# Side-chain swaps in a minibinder against a LuxR-type domain protein

The starting design is a helical, 91-residue minibinder modelled against an HTH luxR-type domain-containing protein from Enterobacterales.

Target: MLNSFQSWPLRSLFPELSESQFRAAALYALGTSNREAASICCITESAIKKHLARSREALGLEDLASLRTLFNCRMLAGLYATIAELPSKSNPAVLSAV

Starting binder: SEEILERLREYFDIAIQGIDLRLDVLEAAKDPESARRVAENTENALKPVGRLIEMVREKRGLPEEGKRELLEHYERKLEERKRRYRRLVAR

Structure prediction before any mutation:
């Protein structure tokens, strides 16, 4: 079992998913084949496919390609949003100072 | 503010964990095609984290000491992951 699957903070981004669903979804989003994911998780490829189907359903997605996009988006969305709250050094406050 | 610094730390920790997951999968991969895809994914994940660190550097409104400590911490963490990535793809 990979140590990076230990929870929080990454796991907390996917409260919709069970532990098994999260592992399968994460491996899929990274480009891992279902056969390799089955080997890494020590389960059958059929079980991986079942977890992926359940993950897609739990996340309300139309296809597995959308799962990859959603997974990557959730990982960085908080950073982009938090950084956007801050003014830039080149902020046009200089223009409005008068 | 200190609240924004704490949120940045939380979100950078998530981003670093995502890179570590990629590196762990890359290290464990036995299938060459799977390893190649995961390596490409890892490289594509490392770049945005670097850009986000630089975006924070160019921002105002953070306590200067806290900002400096945050940047030093995550620059070091990212560099460590880049070195691990280079070792894994070179084997």
């Amino acid at each position: 079992m990979l140590n990076s699957f230990q929870s929080w903070p990454l796991r907390s981004l996917f409260p919709e998913l069970s532990e098994s669903q999260f592992r399968a979804a994460a491996l899929y989003a990274l480009g891992t084949s279902n056969r390799e994911a089955a080997s890494i998780c020590c389960i059958t490829e059929s079980a991986i496919k079942k977890h992926l189907a359940r993950s897609r359903e739990a996340l309300g997605l139309e296809d597995l390609a959308s799962l990859r996009t959603l997974f990557n988006c959730r990982m960085l969305a908080g950073l982009y949003a938090t950084i956007a709250e801050l003014p830039s050094k080149s902020n046009p406050a200089v223009l409005s100072a008068v | 503010s200190e609240e924004i610094l704490e949120r940045l730390r939380e979100y950078f920790d998530i981003a670093i964990q995502g890179i570590d997951l990629r590196l762990d999968v890359l290290e464990a991969a036995k299938d060459p095609e799977s390893a190649r895809r995961v390596a490409e994914n890892t490289e594509n994940a490392l770049k945005p984290v670097g850009r986000l660190i630089e975006m924070v550097r160019e921002k105002r409104g953070l306590p200067e000491e806290g900002k400096r400590e945050l940047l030093e911490h995550y620059e070091r963490k990212l560099e460590e992951r880049k070195r691990r990535y280079r070792r894994l793809v070179a084997r």

The binder's first two helices lie against a largely hydrophobic target surface that includes L30, L79 and I83. The loop between them meets target E36, and the following loop runs along target residues 86–89. All structures and binding effects here are model predictions, not experimental findings. Each step is compared with the baseline, the best design so far.

## Step 1: K30E and L62F

Binder K30 hydrogen-bonds through its backbone to target E36, and binder L62 rests against target L86. The double swap is a poorer predicted binder. Both contacts persist, but binder V25 loses target L27 and L30. A new negative charge near E36 or the bulkier ring could be responsible.

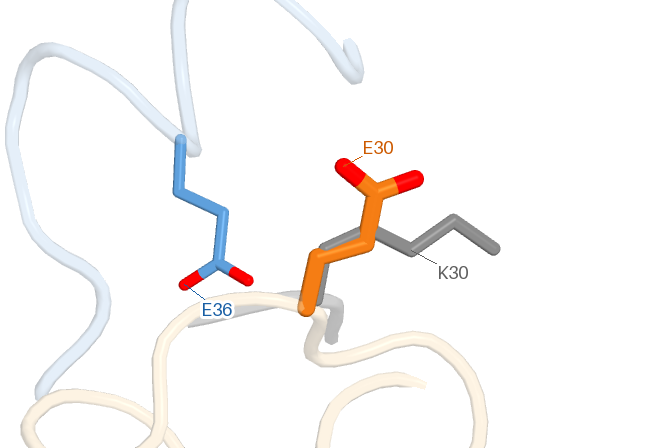
K30E beside target E36, with the old side chain gray, the new one orange and target residues blue. Dashes in these pictures mark polar contacts in a single prediction; the text goes by what most predictions agree on, which may be fewer bonds.

## Step 2: I4A and D24E

Binder I4 contacts target L86, while D24 touches target L2 and hydrogen-bonds to S4. Predicted binding is essentially unchanged. Alanine only grazes the target, and the longer glutamate keeps the S4 bonds while reaching the target's N3 backbone. A loss and a gain may cancel, or both may be minor.

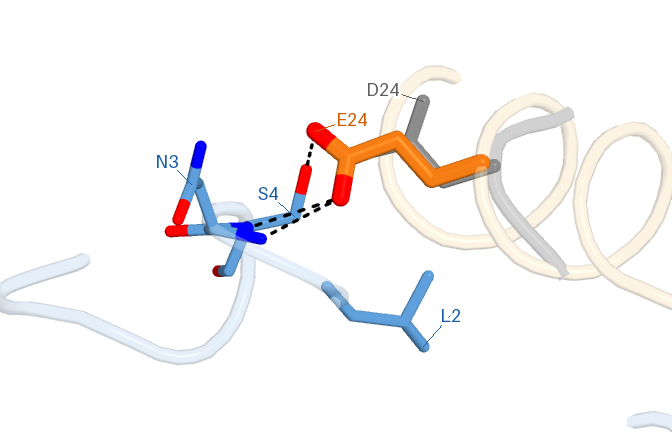
D24E with target L2, N3 and S4.

## Step 3: D31K

Binder D31 makes a backbone hydrogen bond to target E36, despite their like charges. The calculation disfavors lysine here. The bond disappears, K31 sits near the positive target R35, and some binder helix 1 contacts with target S4 and L27 are lost. Reversing the charge appears to trade one repulsion for another while unseating the loop.

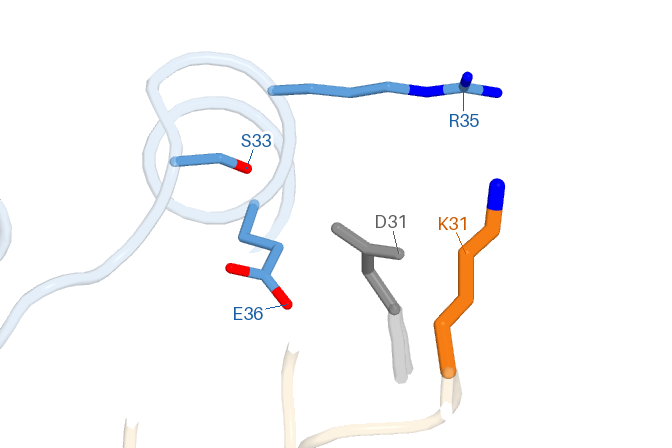
D31K with target S33, R35 and E36.

## Step 4: K30R

Binder K30 engages target E36 through its main chain. With arginine, the design is expected to bind about as well. The same bond remains, plausibly because it does not depend on which basic side chain is present.

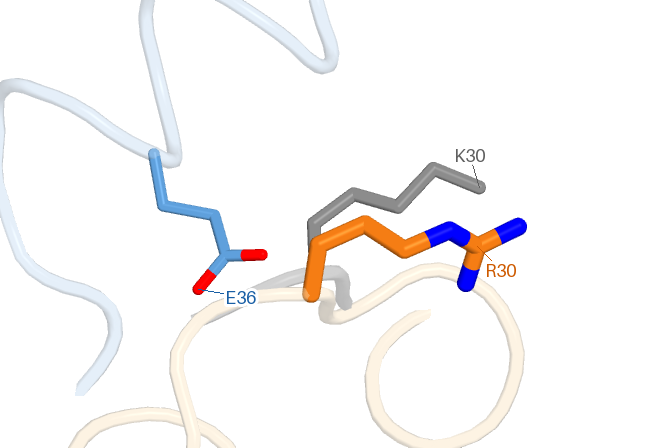
K30R beside target E36.

## Step 5: A29V

Binder A29, in the first loop, makes only marginal contact with target E36. The valine variant is a better predicted binder and becomes the baseline. V29 sits against E36, so its extra methyl groups probably fill space that alanine left open, without adding charge.

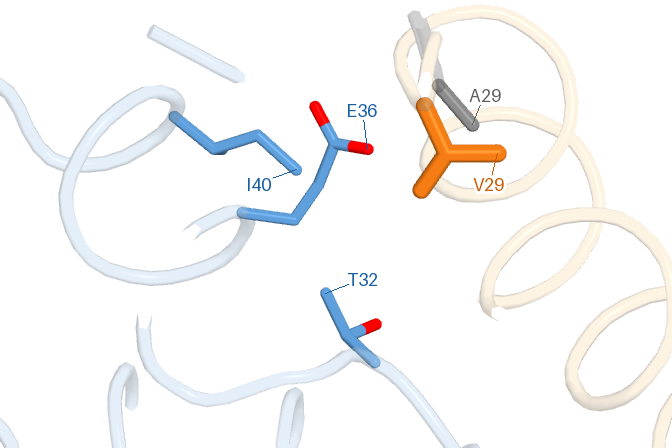
A29V with target T32, E36 and I40.

## Step 6: V25I and V38I

Binder V25 nestles against target L2, L27 and L30, and V38 skims target residues 30–32. Enlarging both is expected to give a weaker binder. I38 meets target G31, but I25 loses L2, and binder S34 and N41 lose hydrogen bonds to the target backbone. The added bulk may push the surfaces apart, though neither swap can be singled out.

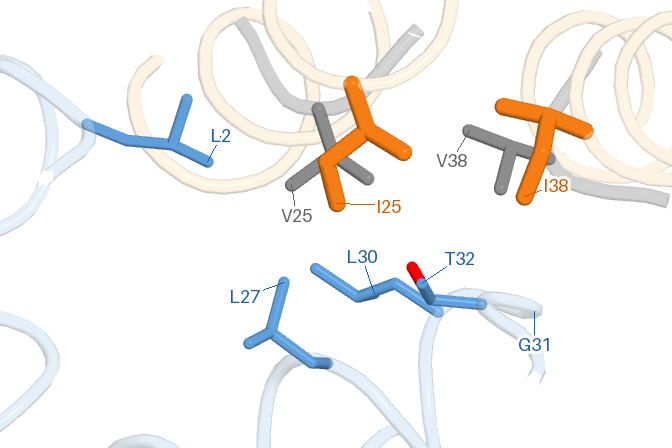
V25I and V38I with target L2, L27, L30, G31 and T32.

## Step 7: L52I and R60Y

Binder L52 contacts target L79, Y80 and I83. Binder R60 lies along target residues 87–89, bonding to the backbone of P87 and S88. The pair leaves the prediction about level. I52 gives up I83 but keeps L79 and Y80, and Y60 retains the main-chain bond to P87, which may be enough to hold both sites.

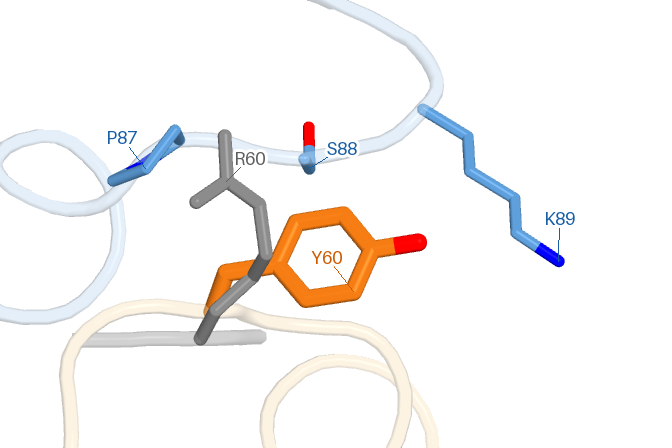
R60Y with target P87, S88 and K89.

## Step 8: Y11H

Binder Y11 covers target G78 and L79. Histidine is neither favored nor disfavored by the calculation. It touches the same residues, suggesting that a smaller flat ring suffices over the glycine.

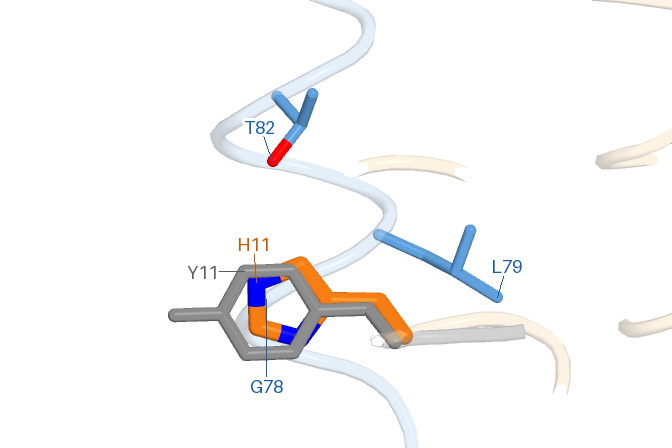
Y11H with target G78, L79 and T82.

## Step 9: F12L

Binder F12 leans on target L79. Predicted binding holds steady with leucine, and the V29 design remains the baseline. L12 still meets L79, so this contact seems to need hydrophobic surface without requiring an aromatic ring.

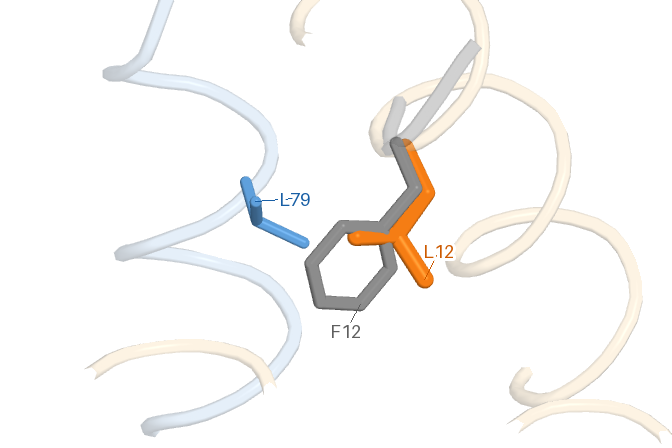
F12L beside target L79.

## Step 10: R37P and E58L

Binder R37 touches target G31 and hydrogen-bonds to its backbone, while E58 forms a main-chain bond with target K89. Together the swaps yield a poorer predicted binder. L58 keeps its bond, but P37 cannot donate one, and nearby binder D31 and S34 lose their bonds to target E36 and S33. Proline may distort helix 2, although it is not tested alone.

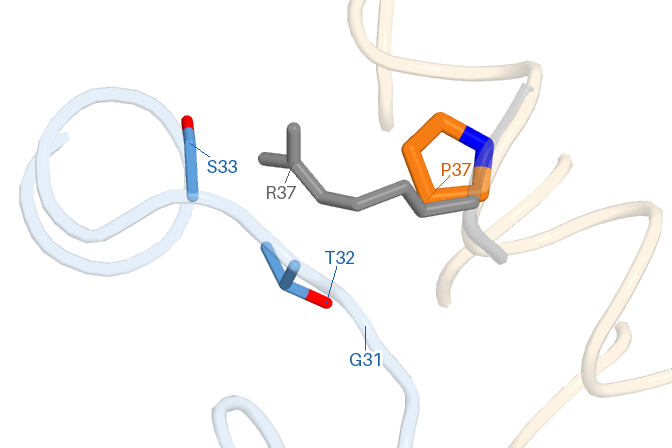
R37P with target G31, T32 and S33.

## Step 11: K59R

Binder K59 lies against target I83 and L86 and hydrogen-bonds to L86 and S88. The arginine variant is an equivalent predicted binder. R59 bonds to the backbone of I83 and L86, while neighboring binder R60 loses its S88 bond. Either long, basic side chain apparently suits these exposed carbonyls.

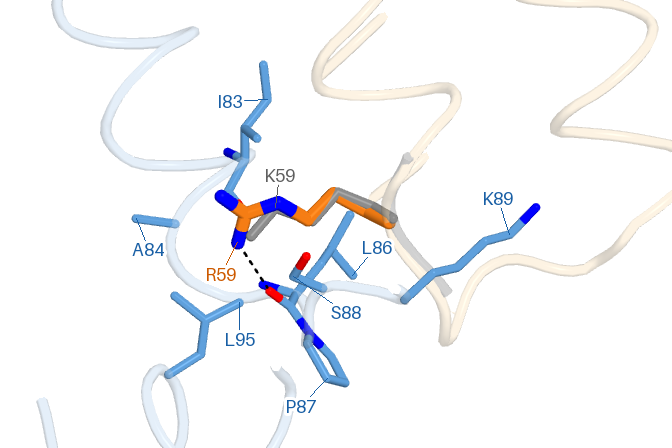
K59R with target I83, L86, S88 and surrounding residues.

## Step 12: V29L and D31S

Binder V29 touches target E36, and D31 bonds to it through the backbone. No clear change in binding is predicted. Both new residues keep these contacts, and serine removes the like-charge pairing. However, binder K30 and S34 lose bonds to target E36 and S33, perhaps offsetting that relief.

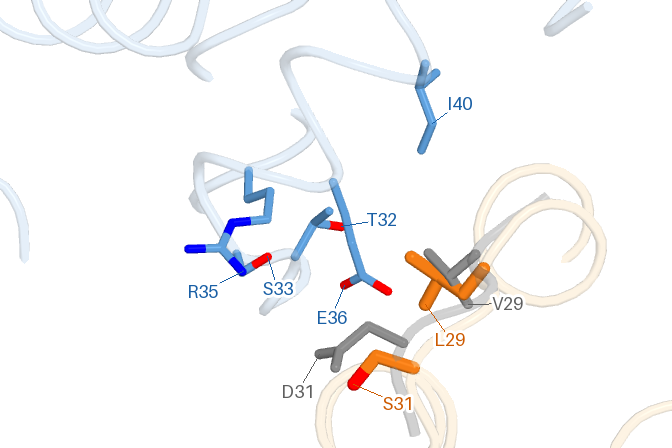
V29L and D31S with target T32, S33, R35, E36 and I40.

## Step 13: F12L and P48V

Binder F12 contacts target L79, and P48, within helix 2, contacts target L76. The calculation favors this pair, and both swaps enter the baseline. The new residues keep the same partners, binder R22 gains target M75, and binder N41 shifts its hydrogen bond from target A29 to N72. Since F12L alone was neutral, P48V is the likely source of the gain. Valine restores a backbone NH, which may let the helix seat better.

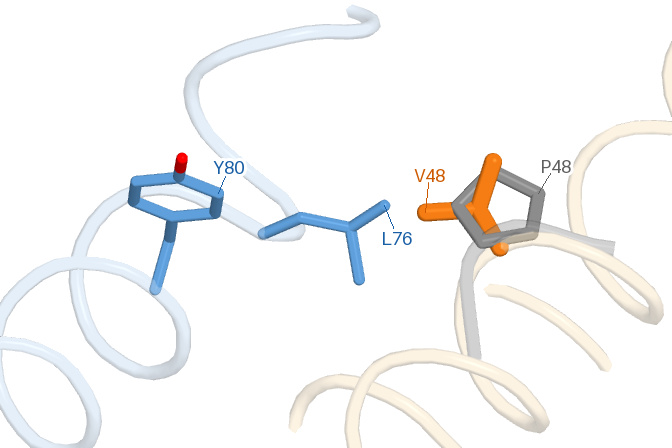
P48V with target L76 and Y80.

## Step 14: S34T

Binder S34 hydrogen-bonds to both the backbone and side chain of target S33. With threonine, the design is expected to be a much weaker binder. T34 loses these bonds and presses against target T32 and E36 instead. The added methyl group probably leaves too little room for the hydroxyl to face S33.

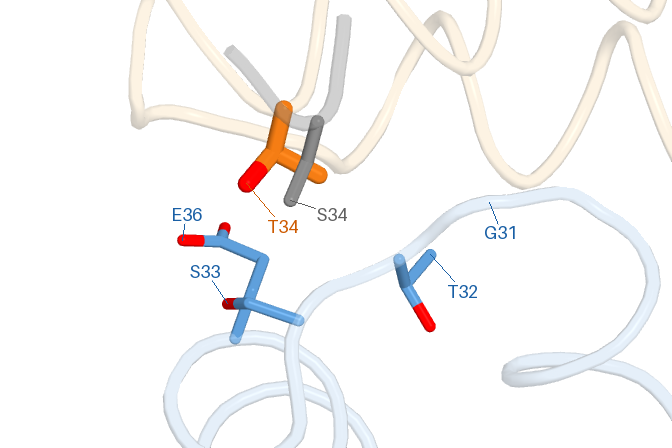
S34T with target G31, T32, S33 and E36.

## Step 15: Q17Y and K30S

Binder Q17 touches target P9 and bonds to the L10 backbone, while K30 makes its main-chain bond to target E36. This variant matches the baseline in predicted binding. Y17 trades the hydrogen bond for nonpolar contact with L10, and S30 adds a side-chain bond to E36. The effects may balance, but they cannot be separated.

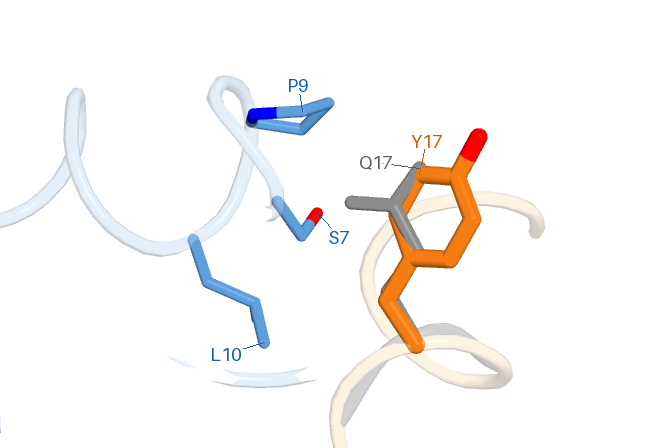
Q17Y with target S7, P9 and L10.

## Step 16: R60Y

Binder R60 bonds to the backbone of target P87 and S88 and touches K89. Tyrosine, now tried alone, makes little difference to the prediction. Y60 loses the S88 bond but keeps the main-chain link to P87 and lies against S88 and K89, suggesting that the arginine side chain is replaceable.

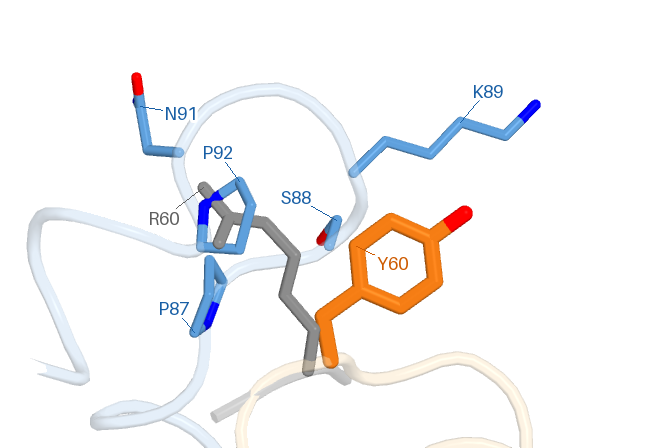
R60Y with target P87, S88, K89, N91 and P92.

## The final design

The best design overall comes from step 13 and carries F12L, A29V and P48V. It is a better predicted binder than the start, with a confidently modelled interface.

Final binder: SEEILERLREYLDIAIQGIDLRLDVLEAVKDPESARRVAENTENALKVVGRLIEMVREKRGLPEEGKRELLEHYERKLEERKRRYRRLVAR

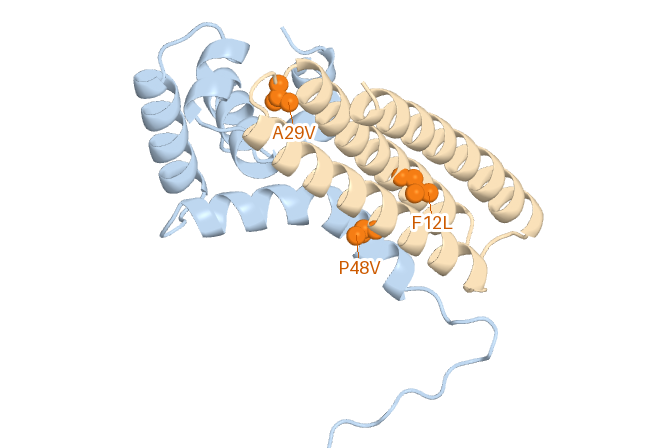
The final complex, with the target pale blue, the binder pale orange and the changed side chains as orange spheres.

## What the predictions favor

The modelled interface rests on nonpolar contact in two regions. Binder positions 11, 12, 48, 52, 55 and 56 cover the target helix from L76 to I83, where leucine serves at 12, histidine is tolerated at 11, and valine appears preferable to proline at 48. Binder L21 and V25 meet target L30, with polar support from D24 at target S4 and from R22 and N41 at target N72.

The fit near target residues 31–36 looks the most demanding. The predictions favor valine over alanine at binder position 29 and, strongly, serine over threonine at 34. Binder positions 30 and 60 bond through their main chains and accept some variety, while 59 takes lysine or arginine.

The calculations argue against lysine at 31, near target R35. They also disfavor three pairs whose members remain unseparated: K30E with L62F, V25I with V38I, and R37P with E58L.